The target was an N-acetyltransferase domain-containing protein from Eubacteriales.

Target sequence: MTIRPYRPADRDRLRQICRETAAKPFQRTGRTLEAVTLIYNDYFTAYEPDHIFVLADESDRAVGYILCAADYRGFVHRYRTTYLRRVLRTAPDQAAGLLGYLWCLGKIKNRPVHFHLDILPPYQRQGWGTRLMDTLCRHLRERGVDYLSCCGVSRDSAGYKMYRKYGFTESYDYGHNTVSLSLRL

Starting minibinder sequence: MDIFEELKILLERGREDQEENPDDIDSELFEDLLDIFARILEYFDEYADDDDDDDGDIFYLLIKLSNSFF

Modelled complex:
């Protein structure tokens, strides 16, 4: 198992990890999973691949990732134009989720550099999430980024527990037991 | 009409159109969806910096709408 920078050849595999980690509690299938991939994955591989790190198995296949959007203005522009249209053509009801994402991010635009971290179930809870986070944080510090955030996180989620233990603190309260977290880098 | 109620109506039309026309979205419906989304995004720009008591309700509504149309 190794952590390495993203390569374009990983794109389809990262999309698959996104789909597999998003599927089960809401029985997401077909078009809905494609829309989730558009909302939470495809921007990052297309426009900010330099901020992606991959957990690779012994065959050099991705089994997890951390990805980051460091260009808030570019992110919002692409989501309001390219990705809104693609989501509407794919699964119109999922476009409300895209709006929710933009709303969440808009509330923390003073610290808008944010990440998503997904690992396939067989590789979870083995310290790889922490190592992916360490790698991203080191990379961002070297680039002079002051804060790393995540938004729309339920206080009851495993992600929340991991991020609090890592050193993240709450930075915005959306209500309904849902917050943004931030980490000083 | 509340802009979020208009959104709910248009998303229901979107779901119905997708069931009837799974390969294509109706062109007029697509433009209506683009228009309502542009208006909502303009609303976000006007009120994004304002910490009023509706912020959590807007976020929760949007998440519920994306899940309610499965």
């Amino acid at each position: 198992m190794t952590i390495r920078p993203y390569r374009p050849a990983d794109r389809d595999r990262l999309r698959q990890i996104c789909r597999e980690t998003a599927a089960k509690p809401f029985q997401r299938t077909g078009r809905t999973l494609e829309a989730v991939t558009l909302i939470y994955n495809d921007y990052f591989t297309a426009y900010e691949p330099d901020h992606i790190f991959v957990l690779a198995d012994e065959s050099d296949r991705a089994v997890g990732y951390i990805l980051c959007a460091a260009d808030y203005r570019g992110f919002v522009h692409r989501y309001r134009t390219t990705y809104l249209r693609r989501v509407l053509r794919t699964a119109p009801d999922q476009a409300a989720g895209l709006l929710g994402y933009l709303w969440c991010l808009g509330k923390i635009k003073n610290r808008p550099v944010h990440f998503h971290l997904d690992i396939l179930p067989p590789y979870q809870r083995q310290g790889w999430g922490t190592r992916l986070m360490d790698t991203l944080c080191r990379h961002l510090r070297e680039r002079g980024v002051d804060y790393l955030s995540c938004c729309g996180v339920s206080r009851d989620s495993a992600g929340y527990k991991m991020y609090r233990k890592y050193g993240f603190t709450e930075s915005y309260d959306y209500g309904h037991n849902t917050v943004s977290l931030s980490l000083r880098l | 009409m509340d802009i979020f109620e208009e959104l709910k109506i248009l998303l229901e039309r979107g779901r119905e159109d997708q069931e009837e026309n799974p390969d294509d979205i109706d062109s007029e419906l697509f433009e209506d969806l683009l228009d309502i989304f542009a208006r909502i995004l303009e609303y976000f720009d006007e009120y994004a910096d304002d910490d009023d008591d509706d912020d959590g309700d807007i976020f929760y509504l949007l998440i519920k709408l994306s899940n309610s149309f499965f």

All structures and binding outcomes here were computational predictions, and none was measured.

The starting design was our first template, the best design so far. Changing F to I at position 44, D to N at 49 and L to H at 62 made a variant predicted to be far inferior. F44 had rested on the target's L99 and W103, D49 had paired with its K109, and L62 had covered its L99 and G100. Polar histidine may have suited that nonpolar patch poorly, but no reliable complex emerged to show it.

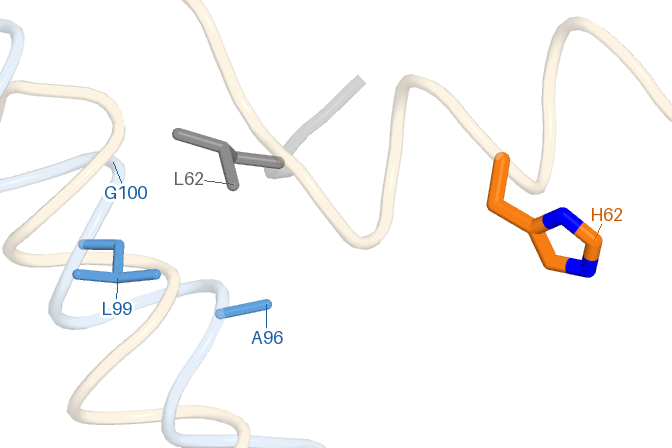
L to H at position 62, overlaid on the earlier pose near target A96, L99 and G100, with the old side chain gray, the new orange and target residues blue. In every panel, a dashed line is a polar contact in that particular model; the discussion ignores those that don't recur across predictions.

We introduced F to Y at position 37, Y to I at 60 and L to E at 65, and got a steep decline in predicted binding. F37, on helix 2, had nestled among the target's L84, L88, A95 and L99, while Y60 met its H176 and L65 grazed its D93. A buried hydroxyl or neighboring negative charges could have been costly, though this variant could not be placed reliably either.

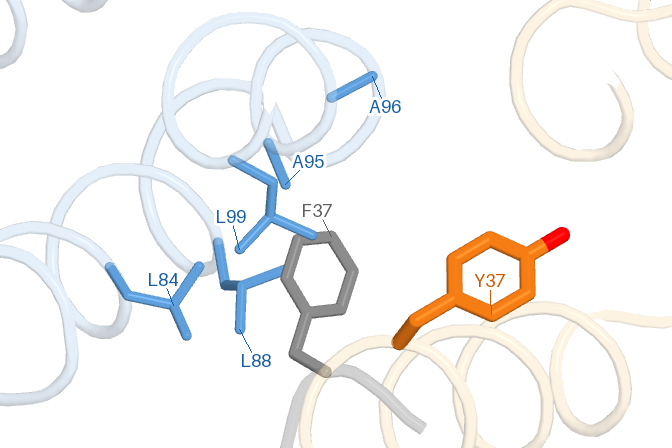
F to Y at position 37, with target L84, L88, A95 and L99.

Next came D to Y at position 45, probably much looser than the template by the computation. The helix 2 aspartate had formed a salt bridge with the target's R80, whereas tyrosine found no lasting partner. As a lone substitution, it suggested that this charge pair mattered greatly.

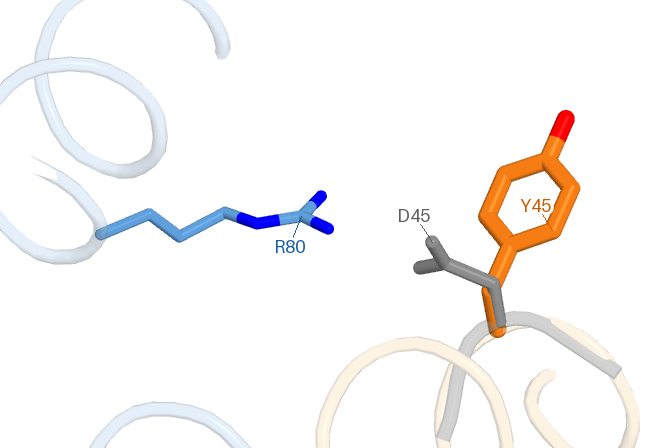
D to Y at position 45, with target R80.

When introduced alone, D to H at position 49 had little effect on predicted binding, so the template stayed. This loop residue traded a salt bridge with the target's K109 for a hydrogen bond and packing against the same lysine, apparently a fair exchange.

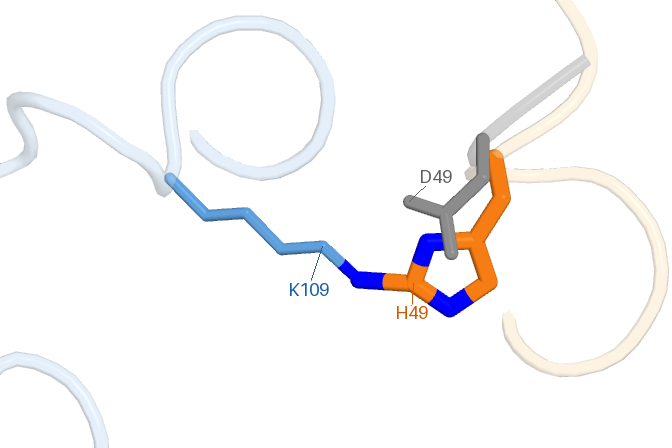
D to H at position 49, with target K109.

Following D to W at positions 50 and 55 and D to T at 57, the variant was predicted to bind far more weakly. In the loop, D50 and D55 had both held the target's K107. Now the binder shifted, with W50 lying on the target's L102 and W103 and W55 hardly engaged. Added bulk, lost charge or both may have unsettled it.

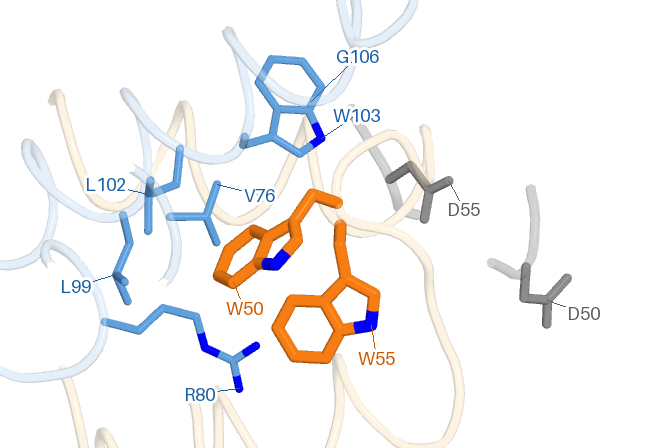
D to W at positions 50 and 55, with the old binder overlaid on the new pose near target L99, L102 and W103.

For L to R at position 11, D to F at 45 and N to Q at 67, modelled binding deteriorated sharply. L11 and N67 had only skimmed the target, while phenylalanine removed the charge facing its R80. That echoed the tyrosine result, although there was no dependable structure to inspect.

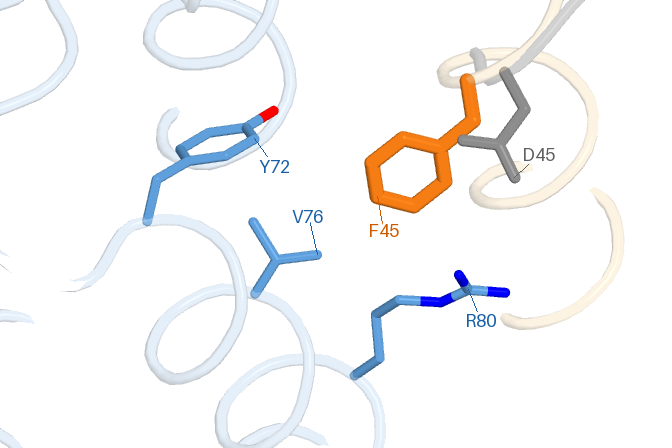
D to F at position 45, with target Y72, V76 and R80.

Changing L to M at position 11, D to K at 55 and F to L at 69 left predicted binding on par with the template, which we kept. K55 lost the salt bridge to the target's K107 but still leaned on its W103. M11 reached the target's P92 and D93 as position 69 let go of D93, so gains may have offset losses.

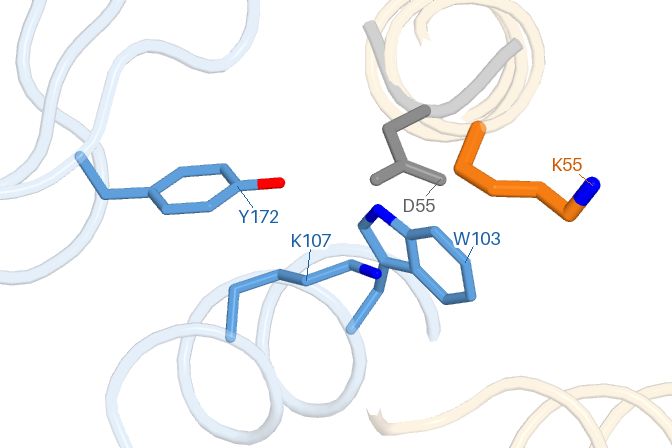
D to K at position 55, with target W103, K107 and Y172.

Introducing R to E at position 13, F to L at 44 and F to D at 69 brought no real shift in computed binding. Position 13 stayed off the interface. The smaller L44 kept the target's W103 but lost its L99, while D69 found a salt bridge with its K24, perhaps in compensation.

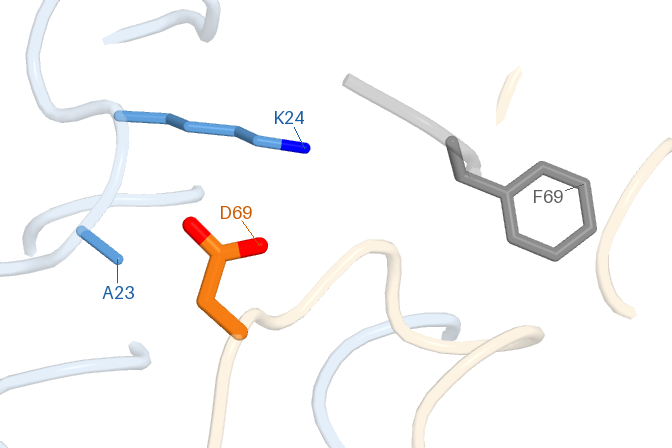
F to D at position 69, with the old binder overlaid on the new pose near target A23 and K24.

Then came L to D at position 33, F to Y at 37 and F to L at 59, predicted to be much looser. D33 gave up leucine's contact with the target's L88, and L59, on helix 3, no longer reached its W103. Y37 retained phenylalanine's partners. Lost hydrophobic packing seemed a likely cause, but no substitution was isolated.

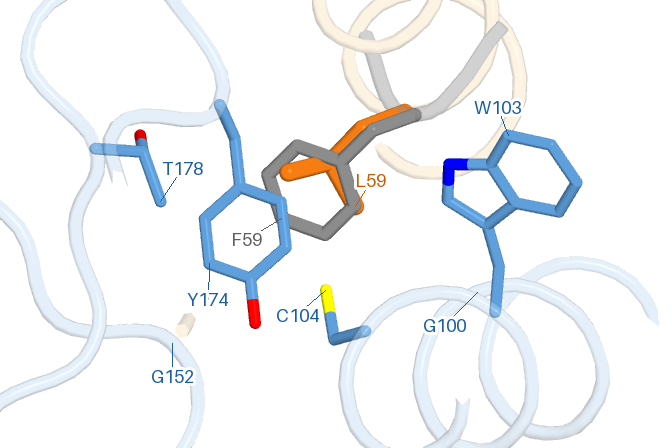
F to L at position 59, with target G100, W103, C104, Y174 and T178.

Introduced together, L to A at positions 33 and 41 and D to A at 55 severely impaired predicted binding. A33 touched the target's P92 instead of L88, A41 fell short of its R80 and L99, and A55 had no stable contact. Trimming the leucines plausibly thinned the hydrophobic face of helix 2.

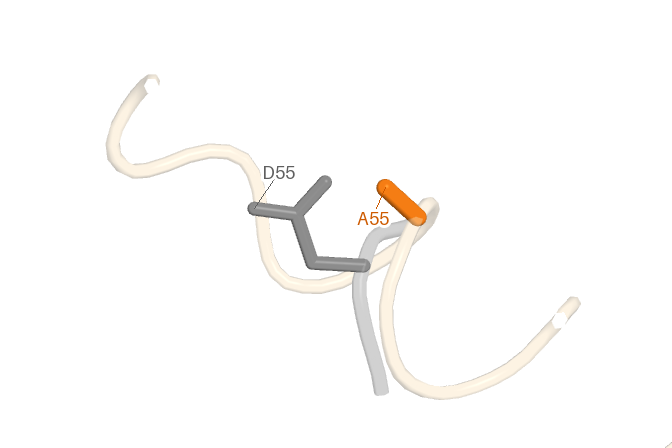
D to A at position 55, with the old binder overlaid on the new pose and no target residue close enough to draw.

After L to I at position 7, F to I at 30 and F to Y at 59, the variant was expected to bind more weakly. Position 7 had been marginal. I30 kept the target's L88 and R89 but lost its R85, while Y59 kept all of phenylalanine's partners. The missing ring or the added hydroxyl might have been responsible.

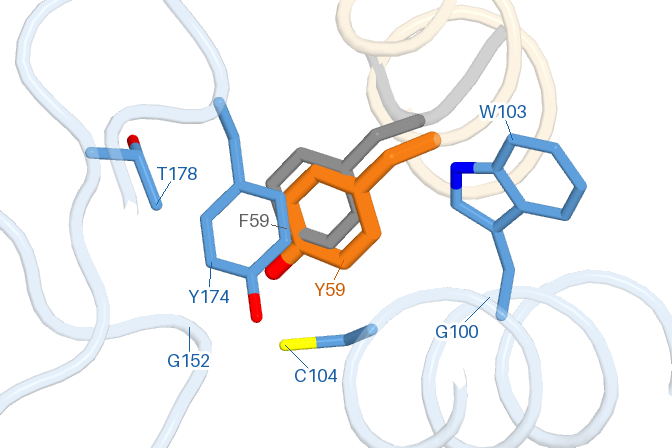
F to Y at position 59, with target G100, W103, C104, Y174 and T178.

Changing F to M at position 44 made the binder superior in predicted binding, and this variant became the template. Methionine touched the same target residues, L99 and W103, and its flexible chain may have fitted them more comfortably. Elsewhere, the binder's L11 settled against the target's P92 and D93, and I25 against the target's R89.

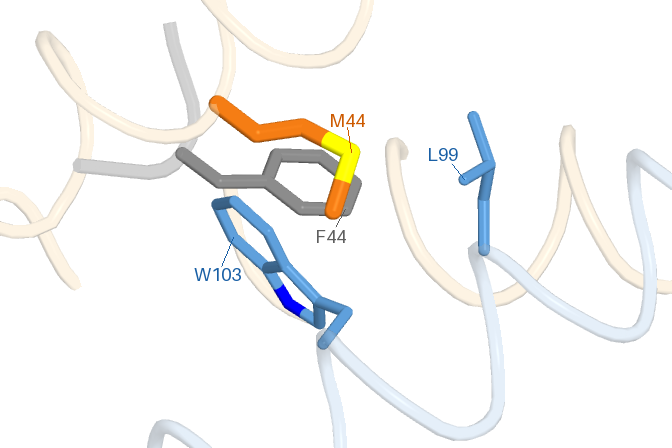
F to M at position 44, with target L99 and W103.

We introduced D to S at position 55 into that template, got no shift in predicted binding, and left it behind. Serine replaced the salt bridge to the target's K107 with a hydrogen bond and added a backbone hydrogen bond with its W103. The negative charge here appeared dispensable.

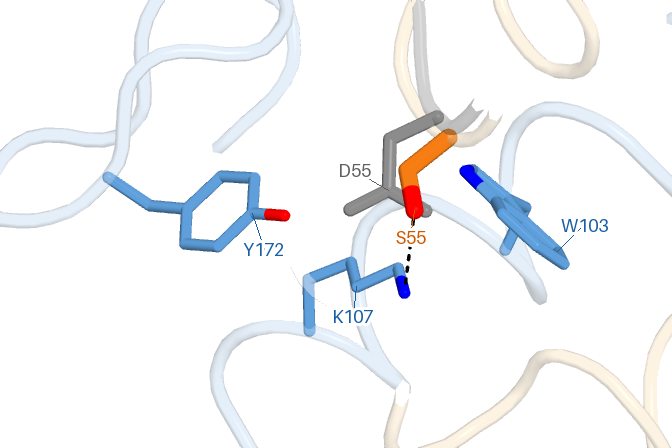
D to S at position 55, with target W103, K107 and Y172.

Next were P to G at position 22, A to I at 48 and Y to G at 60, computed as probably tighter, and all three entered the template. Alanine had made no lasting contact in the previous template, but I48 reached the target's W103, G106 and K107, with a backbone hydrogen bond to K107. The glycines largely released the target's R31 and H176, yet the binder's D23 formed a salt bridge with R31, and its F59 and I63 took up H176. The larger side chain at 48 was an appealing explanation, though it was never tried alone.

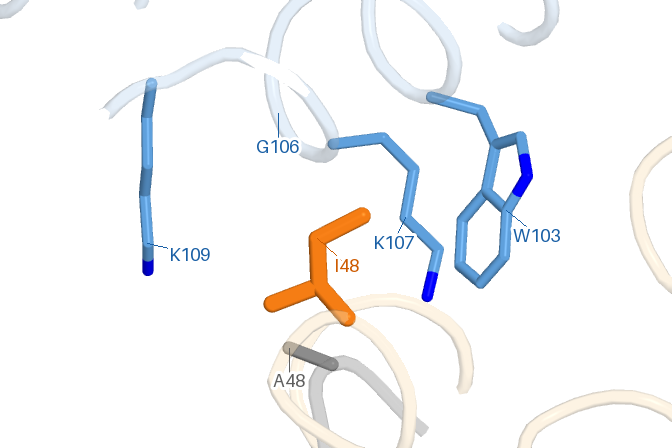
A to I at position 48, with target W103, G106, K107 and K109.

When introduced, D to Q at position 50 had essentially no effect on modelled binding and was not kept. The loop gained a backbone hydrogen bond with the target's K107, while the binder's Q18 lost one to the backbone of the target's T90, possibly cancelling the gain.

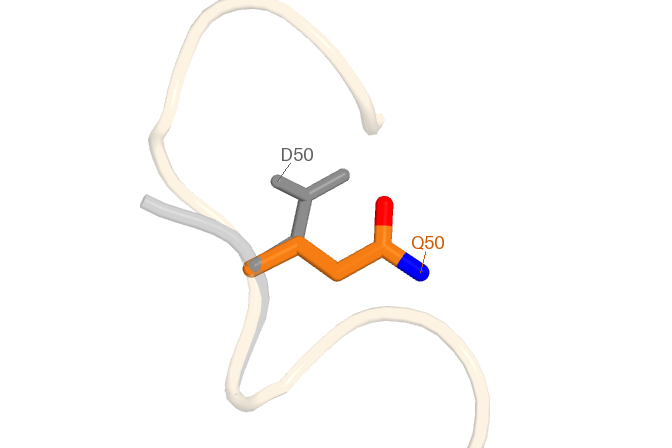
D to Q at position 50, with no target residue close enough to draw.

Following L to I at position 33, L to M at 41 and I to V at 58, the variant was predicted to bind more weakly. I33 still met the target's L88, M41 its R80 and L99, and V58 its W103, so these contacts did not explain the drop. Nearby, however, F37 lost the target's L88 and M44 its L99, hinting that altered shapes had disturbed the packing.

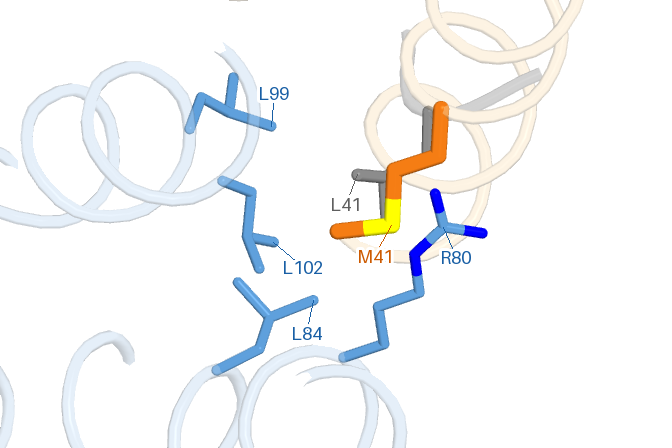
L to M at position 41, with target R80, L84, L99 and L102.

The best design overall carried P to G at position 22, F to M at 44, A to I at 48 and Y to G at 60, and was predicted to bind far better than the start.

Final sequence: MDIFEELKILLERGREDQEENGDDIDSELFEDLLDIFARILEYMDEYIDDDDDDDGDIFGLLIKLSNSFF

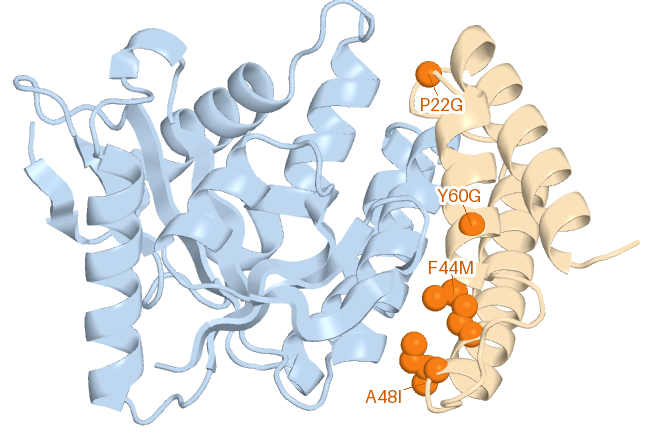
The final complex, with the target pale blue, the binder pale orange and side chains that differ from the start as orange spheres.

What the predictions favored was a well-fitted hydrophobic face on helix 2. The binder's F30, L33 and F37 gathered around the target's L88, while I40, L41 and a flexible M44 covered its L99. M44 and I48 joined I58, F59 and L62 from helix 3 around the target's W103. Beside this face, the predictions favored an acidic residue at binder position 45, opposite the target's R80. Binder loop positions 49, 50 and 55 were more forgiving, each accepting another polar side chain.

The clearest thing to avoid was replacing D45 with an aromatic residue. Less certainly, because those substitutions came in groups, the predictions also disfavored polar or shortened side chains in the hydrophobic face, reshaping its aliphatic residues at 33, 41 and 58, and crowding the loop with tryptophans.